The target is a methylated-DNA–protein-cysteine S-methyltransferase from Alphaproteobacteria, an enzyme of the family that repairs alkylated DNA by moving the alkyl group onto one of its own cysteines. The sequence used here may be a single domain of the full protein.

Target sequence: MYNYNEITFKTSLGNIQLASKNKEIVSIQFTTKNLKQSNLALLNKAKKQIEEYILGQRKLFDIKINPEGTEFQKTVWKKLYTIPYGKTVSYLKLANSLNTSPRAIGNACGKNPLLIVIPCHRVLSIKKELTGFSALGGIITKKKLLKIENIKI

The binder is a minibinder, a small helical protein of 69 residues.

Starting binder sequence: QNLTDDELFEIFRVAAGRYYDKKDEASLEEAKRIHRETLKTASPELREDIDYQIEGAEKHWEEYKKRNQ

The predicted pose of the binder on its target:
């Protein structure tokens, strides 16, 4: 019954692969894979919204998502999901709000399956240091995302 | 039956996303109406975050109008 589809498209941040399952977006990742088209409306809607975000023309997404993971990971990702465009929170603040450690928050952030849309790039240390980003390009990619949002580091 | 913060944010996200699709005053005002009416039971933290996002949408609308004058 699960219908898996994907699209890979070029951006100024590099190639991005989106994947859908059962009419929900389940993966957003930077990739070195070749471009791949899709006729699926859901994937093309998500592509367009991500392109608009990268151009500074969208600050909030309207796409259905279903990040898969442990219950703890999903709890962390739900908390990240509401962090506004242009705003950051610390690992420590998130850890305190979820009664856990900053290291556990960092691990869950590193496992984020939906980059950009679940805004793990908006989580910084208290000193606003660029730490921990598991996407292709690492901290350079995190810095580019923060620059799009006019967040000064 | 009261909606959770997650359900309230989902309602707001859809309305604000529609503004970014349409880029018109009517869709912005609908997102602002939804903030005022349907999010009255949101936690203080969610309300603060949505306030910030509404301000961001208002700024985007003003900039959009300037670019298209």
């Amino acid at each position: 019954m699960y219908n898996y589809n994907e699209i890979t498209f070029k951006t100024s941040l590099g190639n991005i692969q989106l994947a859908s399952k059962n009419k929900e977006i389940v993966s957003i990742q930077f990739t070195t894979k070749n471009l791949k088209q899709s006729n699926l409306a859901l994937l093309n809607k998500a592509k367009k919204q991500i392109e608009e975000y990268i151009l500074g023309q969208r600050k909030l997404f309207d796409i259905k998502i279903n990040p898969e993971g442990t219950e703890f990971q999903k709890t962390v990702w739900k908390k990240l999901y509401t962090i506004p465009y242009g705003k950051t929170v610390s690992y420590l603040k998130l850890a305190n709000s979820l009664n856990t450690s900053p290291r556990a928050i960092g691990n869950a952030c590193g496992k984020n399956p939906l980059l950009i849309v679940i805004p793990c790039h908006r989580v910084l240390s208290i000193k606003k240091e660029l730490t921990g980003f598991s996407a292709l390009g690492g901290i350079i990619t995190k810095k580019k995302l923060l620059k799009i949002e006019n967040i000064k580091i | 039956q009261n909606l959770t913060d997650d359900e309230l944010f989902e309602i707001f996200r859809v309305a604000a996303g529609r503004y970014y699709d349409k880029k018109d005053e009517a869709s912005l005002e609908e997102a602002k109406r939804i903030h005022r009416e349907t999010l009255k039971t949101a936690s203080p933290e969610l309300r603060e975050d949505i306030d910030y996002q509404i301000e961001g949408a208002e700024k985007h609308w003003e900039e959009y109008k300037k670019r298209n004058q």

The site on the target combines helix and loop. One helix supplies Gln49 and Glu52, and the loop after it runs from Gln57 to Ile63, with Arg58 and Lys59 beside the greasy Leu60 and Phe61, then the acidic Asp62. A second helix offers Lys78, Lys79, Tyr81 and Thr82, and leads into a loop containing Pro84, Tyr85 and Lys87. The surface is therefore largely basic, with oily patches and a few acids.

The binder met it with two helices. On its first helix, Asp6 paired with the target's Lys78, Phe9 lay against Tyr81 and Thr82, Phe12 touched Leu60, and Arg13, Gly17, Tyr20 and Asp21 followed the Arg58–Ile63 loop. On its third helix, Glu45 paired with Lys79, Leu46 met Thr82, and Asp49, Tyr52 and Gln53 lined Pro84, while His60 reached the backbone of Gln57.

Nobody measured binding here: every structure and every ranking below came from a predictive model. Each design was compared with the working design, meaning the best one so far.

The first edit was Arg13→Ile, on the first helix. Arg13 lay against the target's Leu60, Phe61 and Tyr81, formed a salt bridge with Asp62, and hydrogen-bonded to Tyr81 and to the backbone of Phe61 and Ile63. The design ranked far lower, and the model could not place it reliably on the target. Arg13 stayed. Isoleucine has neither charge nor hydrogen-bonding groups in its side chain, so it probably could not replace those polar contacts.

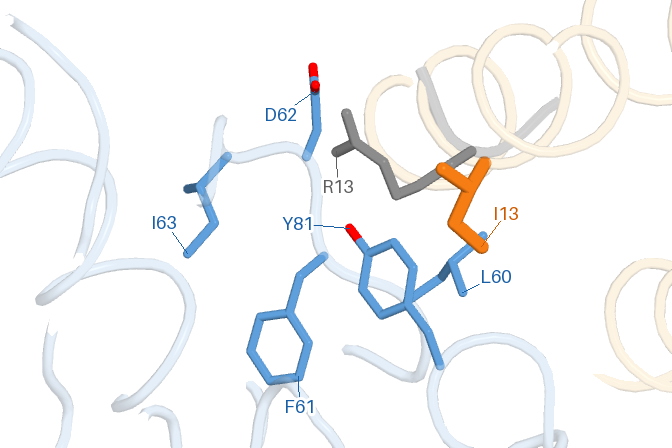
Arg13→Ile laid onto the earlier design's pose, with the old side chain in gray, the new one in orange, and the target's Leu60, Phe61, Asp62, Ile63 and Tyr81 in blue. The close-ups each come from a single predicted structure, whose polar contacts are dashed; the description keeps to bonds found in a majority of the models.

The second design carried Asp49→Asn, on the third helix, where Asp49 rested against the target's Pro84. This edit was computed to be favorable, and Asn49 was carried forward. Its side chain hydrogen-bonded to the backbone of Thr82. Elsewhere, Asp21 gained a bond to Gln49, Lys23 a salt bridge with Glu52, and Tyr52 a bond to the backbone of Tyr85, while Phe12 and Arg13 lost some packing on the Leu60–Phe61 stretch. A neutral amide likely suited this spot better than a charged acid.

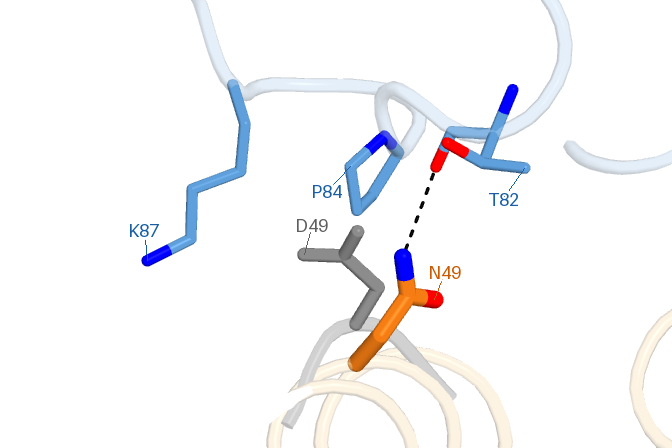
Asp49→Asn in close-up, with the target's Thr82, Pro84 and Lys87.

Next came Tyr52→His, one helical turn along from Asn49. Tyr52 packed against the target's Pro84 and Lys87 and hydrogen-bonded to the backbone of Tyr85. The design ranked lower, so tyrosine was kept. His52 made the same listed contacts, and Phe12 regained Leu60, but Asn49 lost its bond to Thr82 and Asp21 its bond to Gln49. The smaller ring may have filled the space less well, though the contacts at position 52 do not show it.

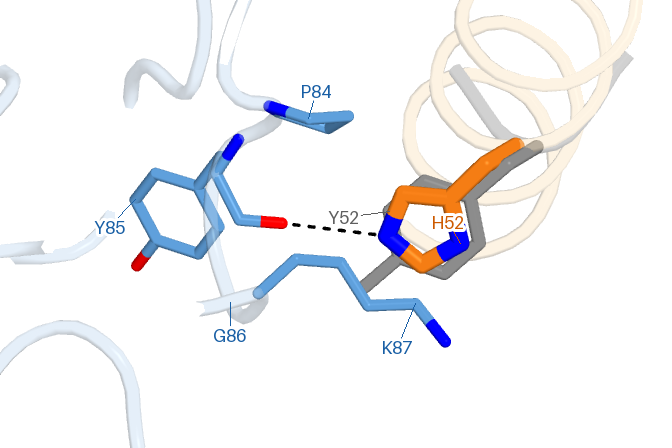
Tyr52→His in close-up, with the target's Pro84, Tyr85, Gly86 and Lys87.

Phe12→Met altered the first helix at a residue that, in the working design, only grazed the target's Leu60. The result ranked far lower, with no dependable placement on the target, and Phe12 remained. So light a contact does not explain so large a drop; the loss of an aromatic ring is the plain chemical difference, but its role here is unclear.

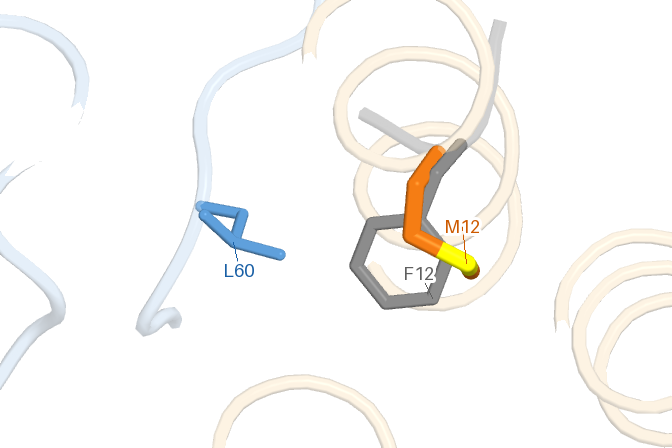
Phe12→Met in close-up, with the target's Leu60.

In another design the edit was Tyr20→Ile. Tyr20, further along the first helix, spread over the target's Arg58, Lys59 and Leu60. The edit was computed to be strongly unfavorable, and again the model gave no trustworthy pose. The working design kept its tyrosine. Isoleucine is oily but lacks a flat aromatic ring, which probably matters beside two long basic side chains and a leucine.

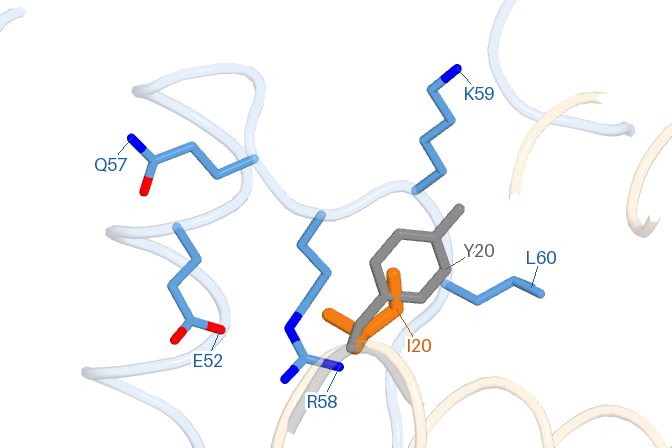
Tyr20→Ile laid onto the earlier design's pose, with the target's Glu52, Gln57, Arg58, Lys59 and Leu60.

Asp21→Glu lengthened an acid by one carbon. Asp21 had a salt bridge with the target's Arg58 and a hydrogen bond to Gln49, but sat near the like-charged Glu52 and Asp62. This design ranked lower, and Asp21 was retained. Glu21 kept Arg58 and added a salt bridge with Lys48, yet lost Gln49 and stayed close to Glu52. Phe12 regained Leu60 and Arg13 its salt bridge with Asp62, while Gln53 lost Leu60. On balance, the contacts do not account for the decline.

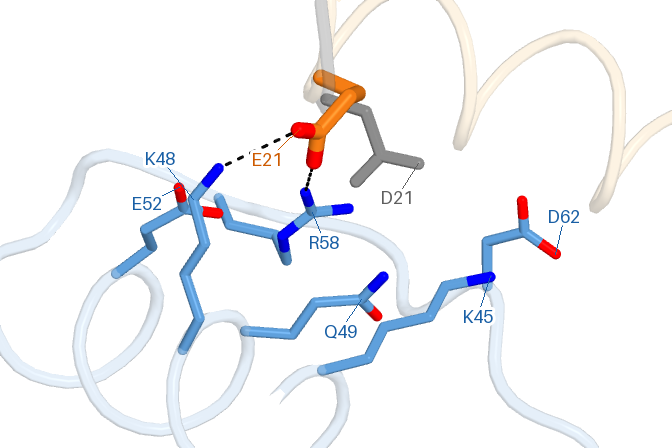
Asp21→Glu in close-up, with the target's Lys45, Lys48, Gln49, Glu52, Arg58 and Asp62.

Arg13→Ile then appeared again, this time alongside Asn49. In this working design Arg13 packed on the target's Tyr81, hydrogen-bonded to it, and also bonded to the backbone of Phe61. The design ranked lower, by a smaller margin than before, and arginine stayed in place. Ile13 now had a modelled contact, against Leu60, but the polar links were gone, and Gln53 no longer touched Leu60. One oily contact probably did not make up for the lost hydrogen bonds.

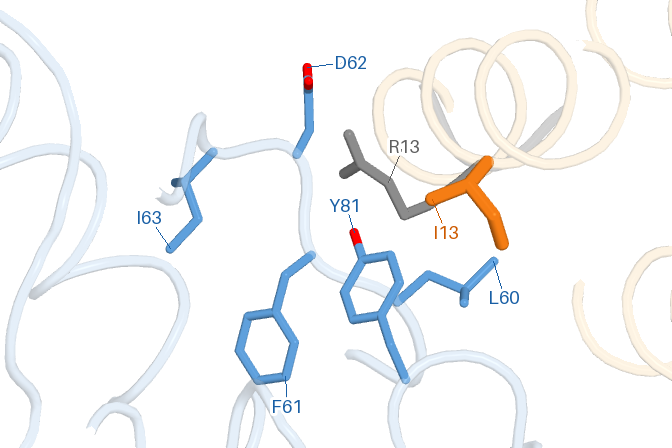
Arg13→Ile in close-up, with the target's Leu60, Phe61, Asp62, Ile63 and Tyr81.

Gly17→Trp put the largest side chain where there had been none. Gly17 sits mid-helix, and its own backbone hydrogen-bonded to the target's Arg58. The design fell far down the ranking, without a settled pose, and glycine was kept. A backbone that close to the target probably leaves little room for a bulky indole.

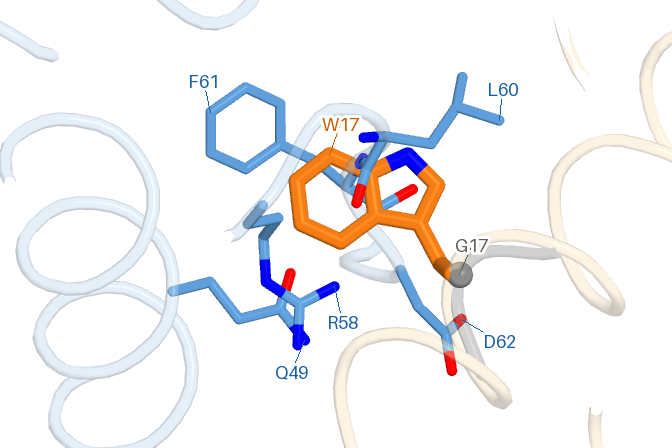
Gly17→Trp laid onto the earlier design's pose, with the target's Gln49, Arg58, Leu60, Phe61 and Asp62.

The edit Gln53→Lys fell on the third helix, where Gln53 packed against the target's Leu60 and Pro84. It was computed to be highly unfavorable, and the model found no convincing placement for the design. Gln53 stayed. Lysine brings a positive charge to a contact made with two nonpolar residues, on a surface already rich in lysine and arginine, which is a likely reason.

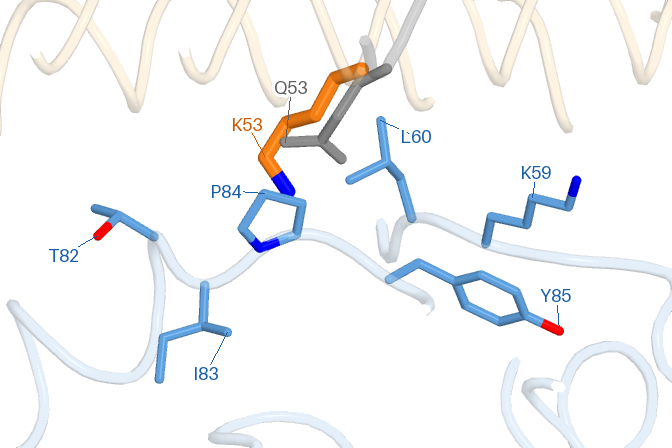
Gln53→Lys in close-up, with the target's Lys59, Leu60, Thr82, Ile83, Pro84 and Tyr85.

At the same position, another design carried Gln53→His, again replacing a side chain that touched the target's Leu60 and Pro84. It ranked higher, and His53 joined Asn49 in the working design. The new side chain kept Pro84 and hydrogen-bonded to the backbone of Thr82. Phe12 and Arg13 both packed on Leu60, and Arg13 regained its salt bridge with Asp62; the bonds from Asp21 to Gln49, Lys23 to Glu52 and Tyr52 to Tyr85 were lost. Histidine's ring can pack and hydrogen-bond at once, which may be why it suited this spot.

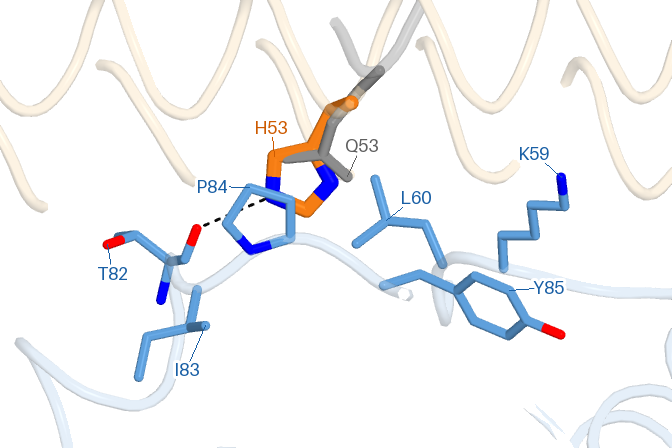
Gln53→His in close-up, with the target's Lys59, Leu60, Thr82, Ile83, Pro84 and Tyr85.

Asn68→His lay near the end of the third helix, where Asn68 had no steady contact with the target. The design ranked about level with the working design, which was left unchanged. His68 made no steady contact either, and the one gain was remote, a bond from Arg13 to the backbone of Ile63. A position away from the interface would be expected to matter little.

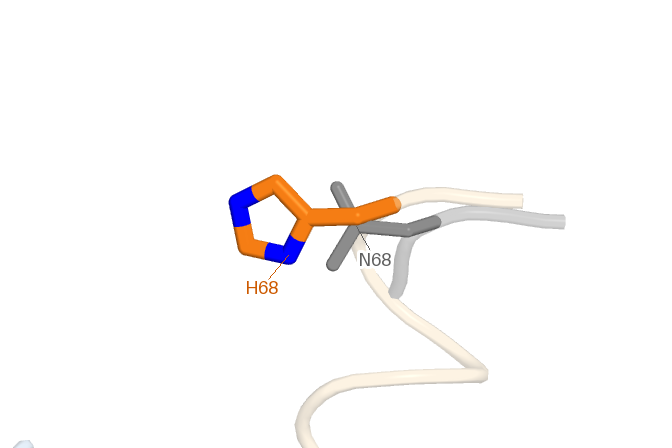
Asn68→His in close-up, with no target residue near enough to be drawn.

Tyr20→Glu returned to the first helix and the ring lying over the target's Arg58, Lys59 and Leu60. This design ranked far lower, and Tyr20 was kept. Glu20 touched only Lys59, including a hydrogen bond to its backbone. New polar contacts appeared on the third helix, among them a salt bridge from Glu48 to Lys87, but Phe12 lost Leu60 and two links to the Gln57–Lys59 stretch disappeared. An acid near basic residues looks sensible on charge alone, yet it probably could not replace the packing of the aromatic ring.

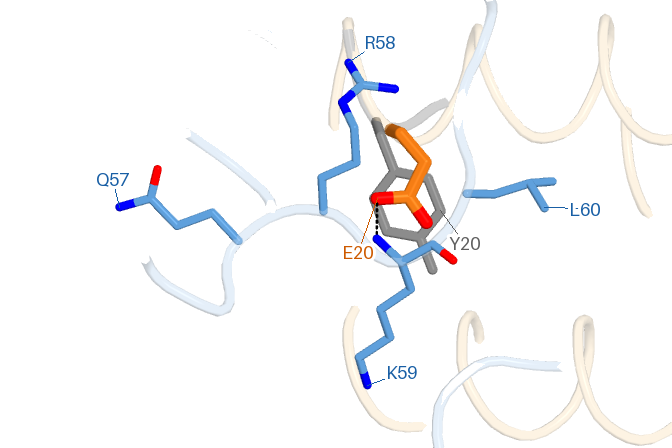
Tyr20→Glu in close-up, with the target's Gln57, Arg58, Lys59 and Leu60.

Tyr20→Ala cut the same side chain back to a single methyl group, removing most of what covered the target's Arg58, Lys59 and Leu60. The edit was computed to be severely unfavorable, with no reliable pose, and tyrosine stayed. Alanine is simply too small to cover that surface, the likeliest reason for the drop.

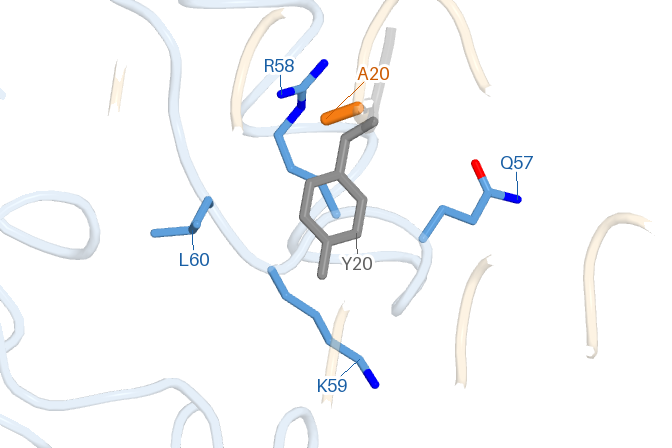
Tyr20→Ala in close-up, with the target's Gln57, Arg58, Lys59 and Leu60.

With Phe9→Val the change moved toward the start of the first helix, where Phe9 packed on the target's Tyr81 and Thr82. The design ranked far lower, and Phe9 was retained. Val9 still met Thr82 but not Tyr81. On the third helix, Leu46 lost Thr82, and His53 exchanged its bond to the Thr82 backbone for packing on Leu60. Valine is smaller and has no ring, so it probably left the tyrosine uncovered.

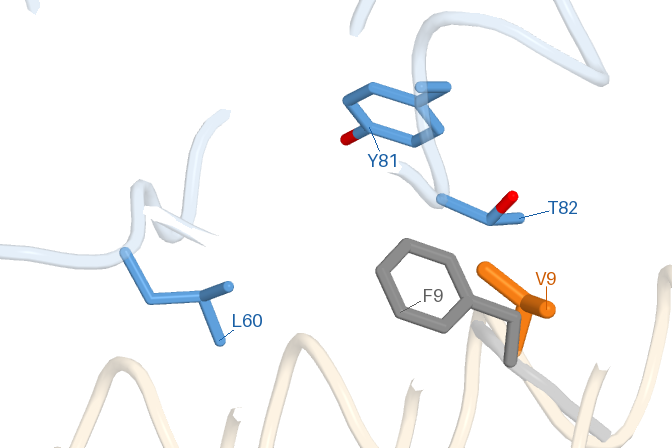
Phe9→Val in close-up, with the target's Leu60, Tyr81 and Thr82.

Phe9→Ile placed a somewhat larger branched side chain at the same contact with the target's Tyr81 and Thr82. It too ranked far lower, this time without a pose the model could support, and the working design did not change. Isoleucine matches phenylalanine in oiliness but not in shape, which suggests that the aromatic ring itself matters here.

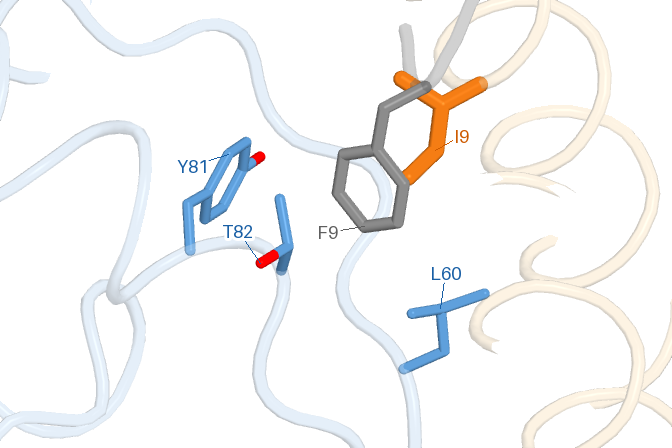
Phe9→Ile in close-up, with the target's Leu60, Tyr81 and Thr82.

Asp21→Glu came up once more, now with His53 present. Asp21 held its salt bridge with the target's Arg58, near the like-charged Glu52 and Asp62, and had no bond to Gln49 to lose. The design ranked about the same, and aspartate was kept. Glu21 paired with both Lys48 and Arg58 but remained near Glu52. The added pairing and the lingering repulsion may roughly cancel.

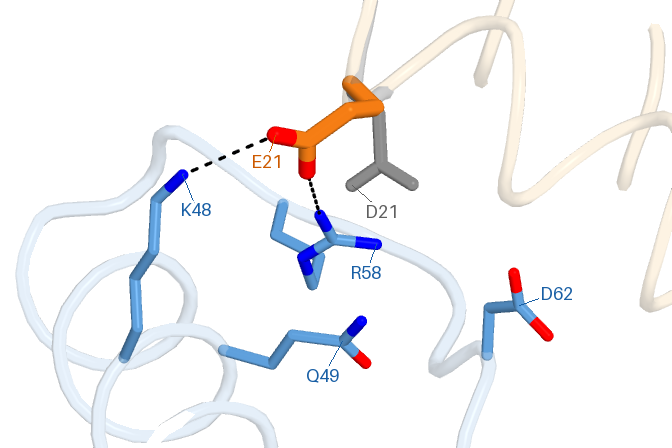
Asp21→Glu in close-up, with the target's Lys48, Gln49, Arg58 and Asp62.

Phe9→Gln swapped the ring facing the target's Tyr81 and Thr82 for a polar amide. The outcome was a far lower ranking and no firm placement, so Phe9 remained. Glutamine has neither the ring nor the oiliness of phenylalanine, and probably packs poorly against the tyrosine.

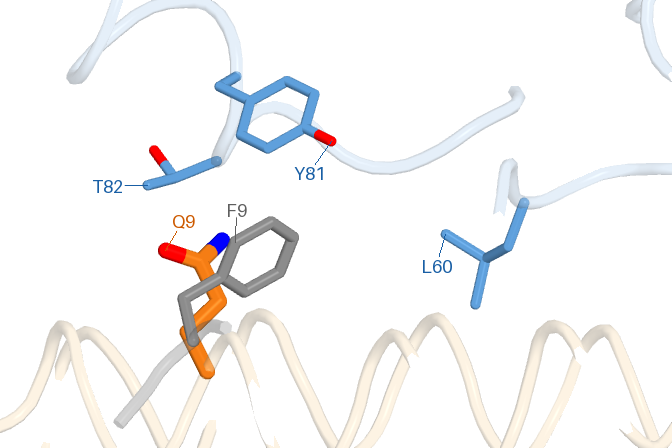
Phe9→Gln in close-up, with the target's Leu60, Tyr81 and Thr82.

Asn49→Ser shortened a side chain that, in the working design, hydrogen-bonded to the target's Thr82, both backbone and side chain, and packed on Pro84. This design ranked lower, and Asn49 was kept. Ser49 held only the bond to the Thr82 backbone, while Phe12 lost Leu60 and Leu46 lost Thr82. Serine is probably too short to make all of asparagine's contacts.

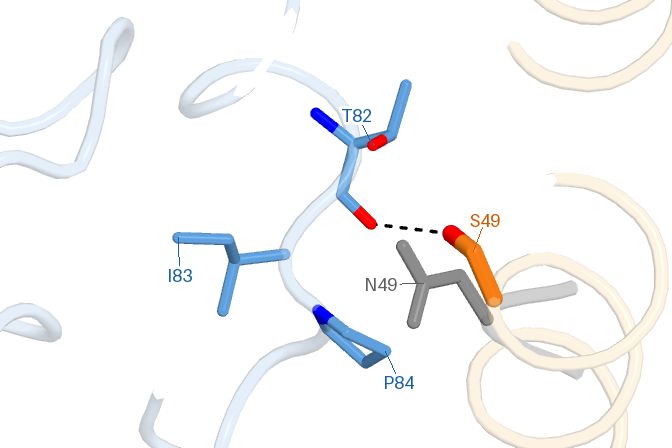
Asn49→Ser in close-up, with the target's Thr82, Ile83 and Pro84.

Tyr20→His kept an aromatic ring over the target's Arg58, Lys59 and Leu60, though a smaller one. The design ranked lower, and Tyr20 stayed. His20 still packed on all three residues, and Asp21 gained a bond to Gln49, but Phe12 lost Leu60 and the backbone of Gly56 lost its bond to Lys59. The smaller, more polar ring may cover the site less fully.

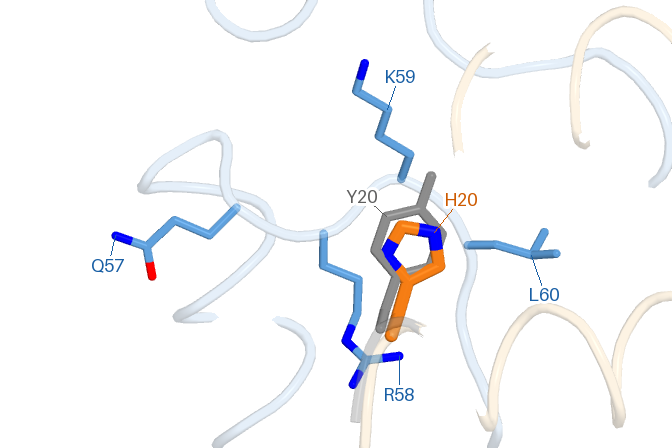
Tyr20→His in close-up, with the target's Gln57, Arg58, Lys59 and Leu60.

The best design overall was therefore the starting binder with two edits, Asp49→Asn and Gln53→His. It ranked far higher than the start, and its predicted interface was confident.

Final binder sequence: QNLTDDELFEIFRVAAGRYYDKKDEASLEEAKRIHRETLKTASPELRENIDYHIEGAEKHWEEYKKRNQ

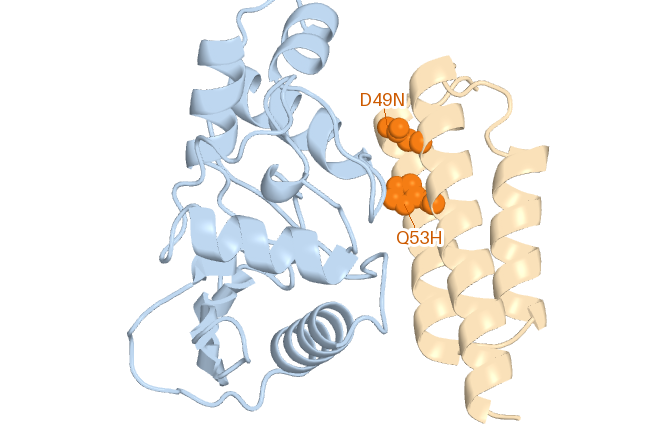
The whole final complex, with the target in pale blue, the binder in pale orange, and the side chains that differ from the start as orange spheres.

Taken together, the predictions favor a binder that lays two aromatic residues of its first helix on this target. Position 9 wants phenylalanine against Tyr81 and Thr82; valine, isoleucine and glutamine all ranked far lower. Position 20 wants tyrosine over Arg58, Lys59 and Leu60; histidine came closest, while isoleucine, alanine and glutamate fell far behind. Phenylalanine at 12 also looked important, though only methionine was tried and the contacts explain little.

Between them, position 13 favors arginine, which can reach Tyr81, Asp62 and the loop backbone, and position 17 favors glycine over a bulky tryptophan. At 21 an acid pairs with Arg58; aspartate was the safer choice, since glutamate ranked lower in one background and level in another.

On the third helix, the predictions favor neutral side chains that hydrogen-bond to Thr82 and rest on Pro84: asparagine at 49, better than aspartate or serine, and histidine at 53, better than glutamine and far better than lysine. Tyrosine at 52 outranked histidine. The acids at 6 and 45, which pair with Lys78 and Lys79, and Leu46 were never varied, so their value is only inferred from the modelled contacts. What to avoid, on this evidence, is trimming the aromatic residues, adding bulk at 17, or placing a positive charge at 53.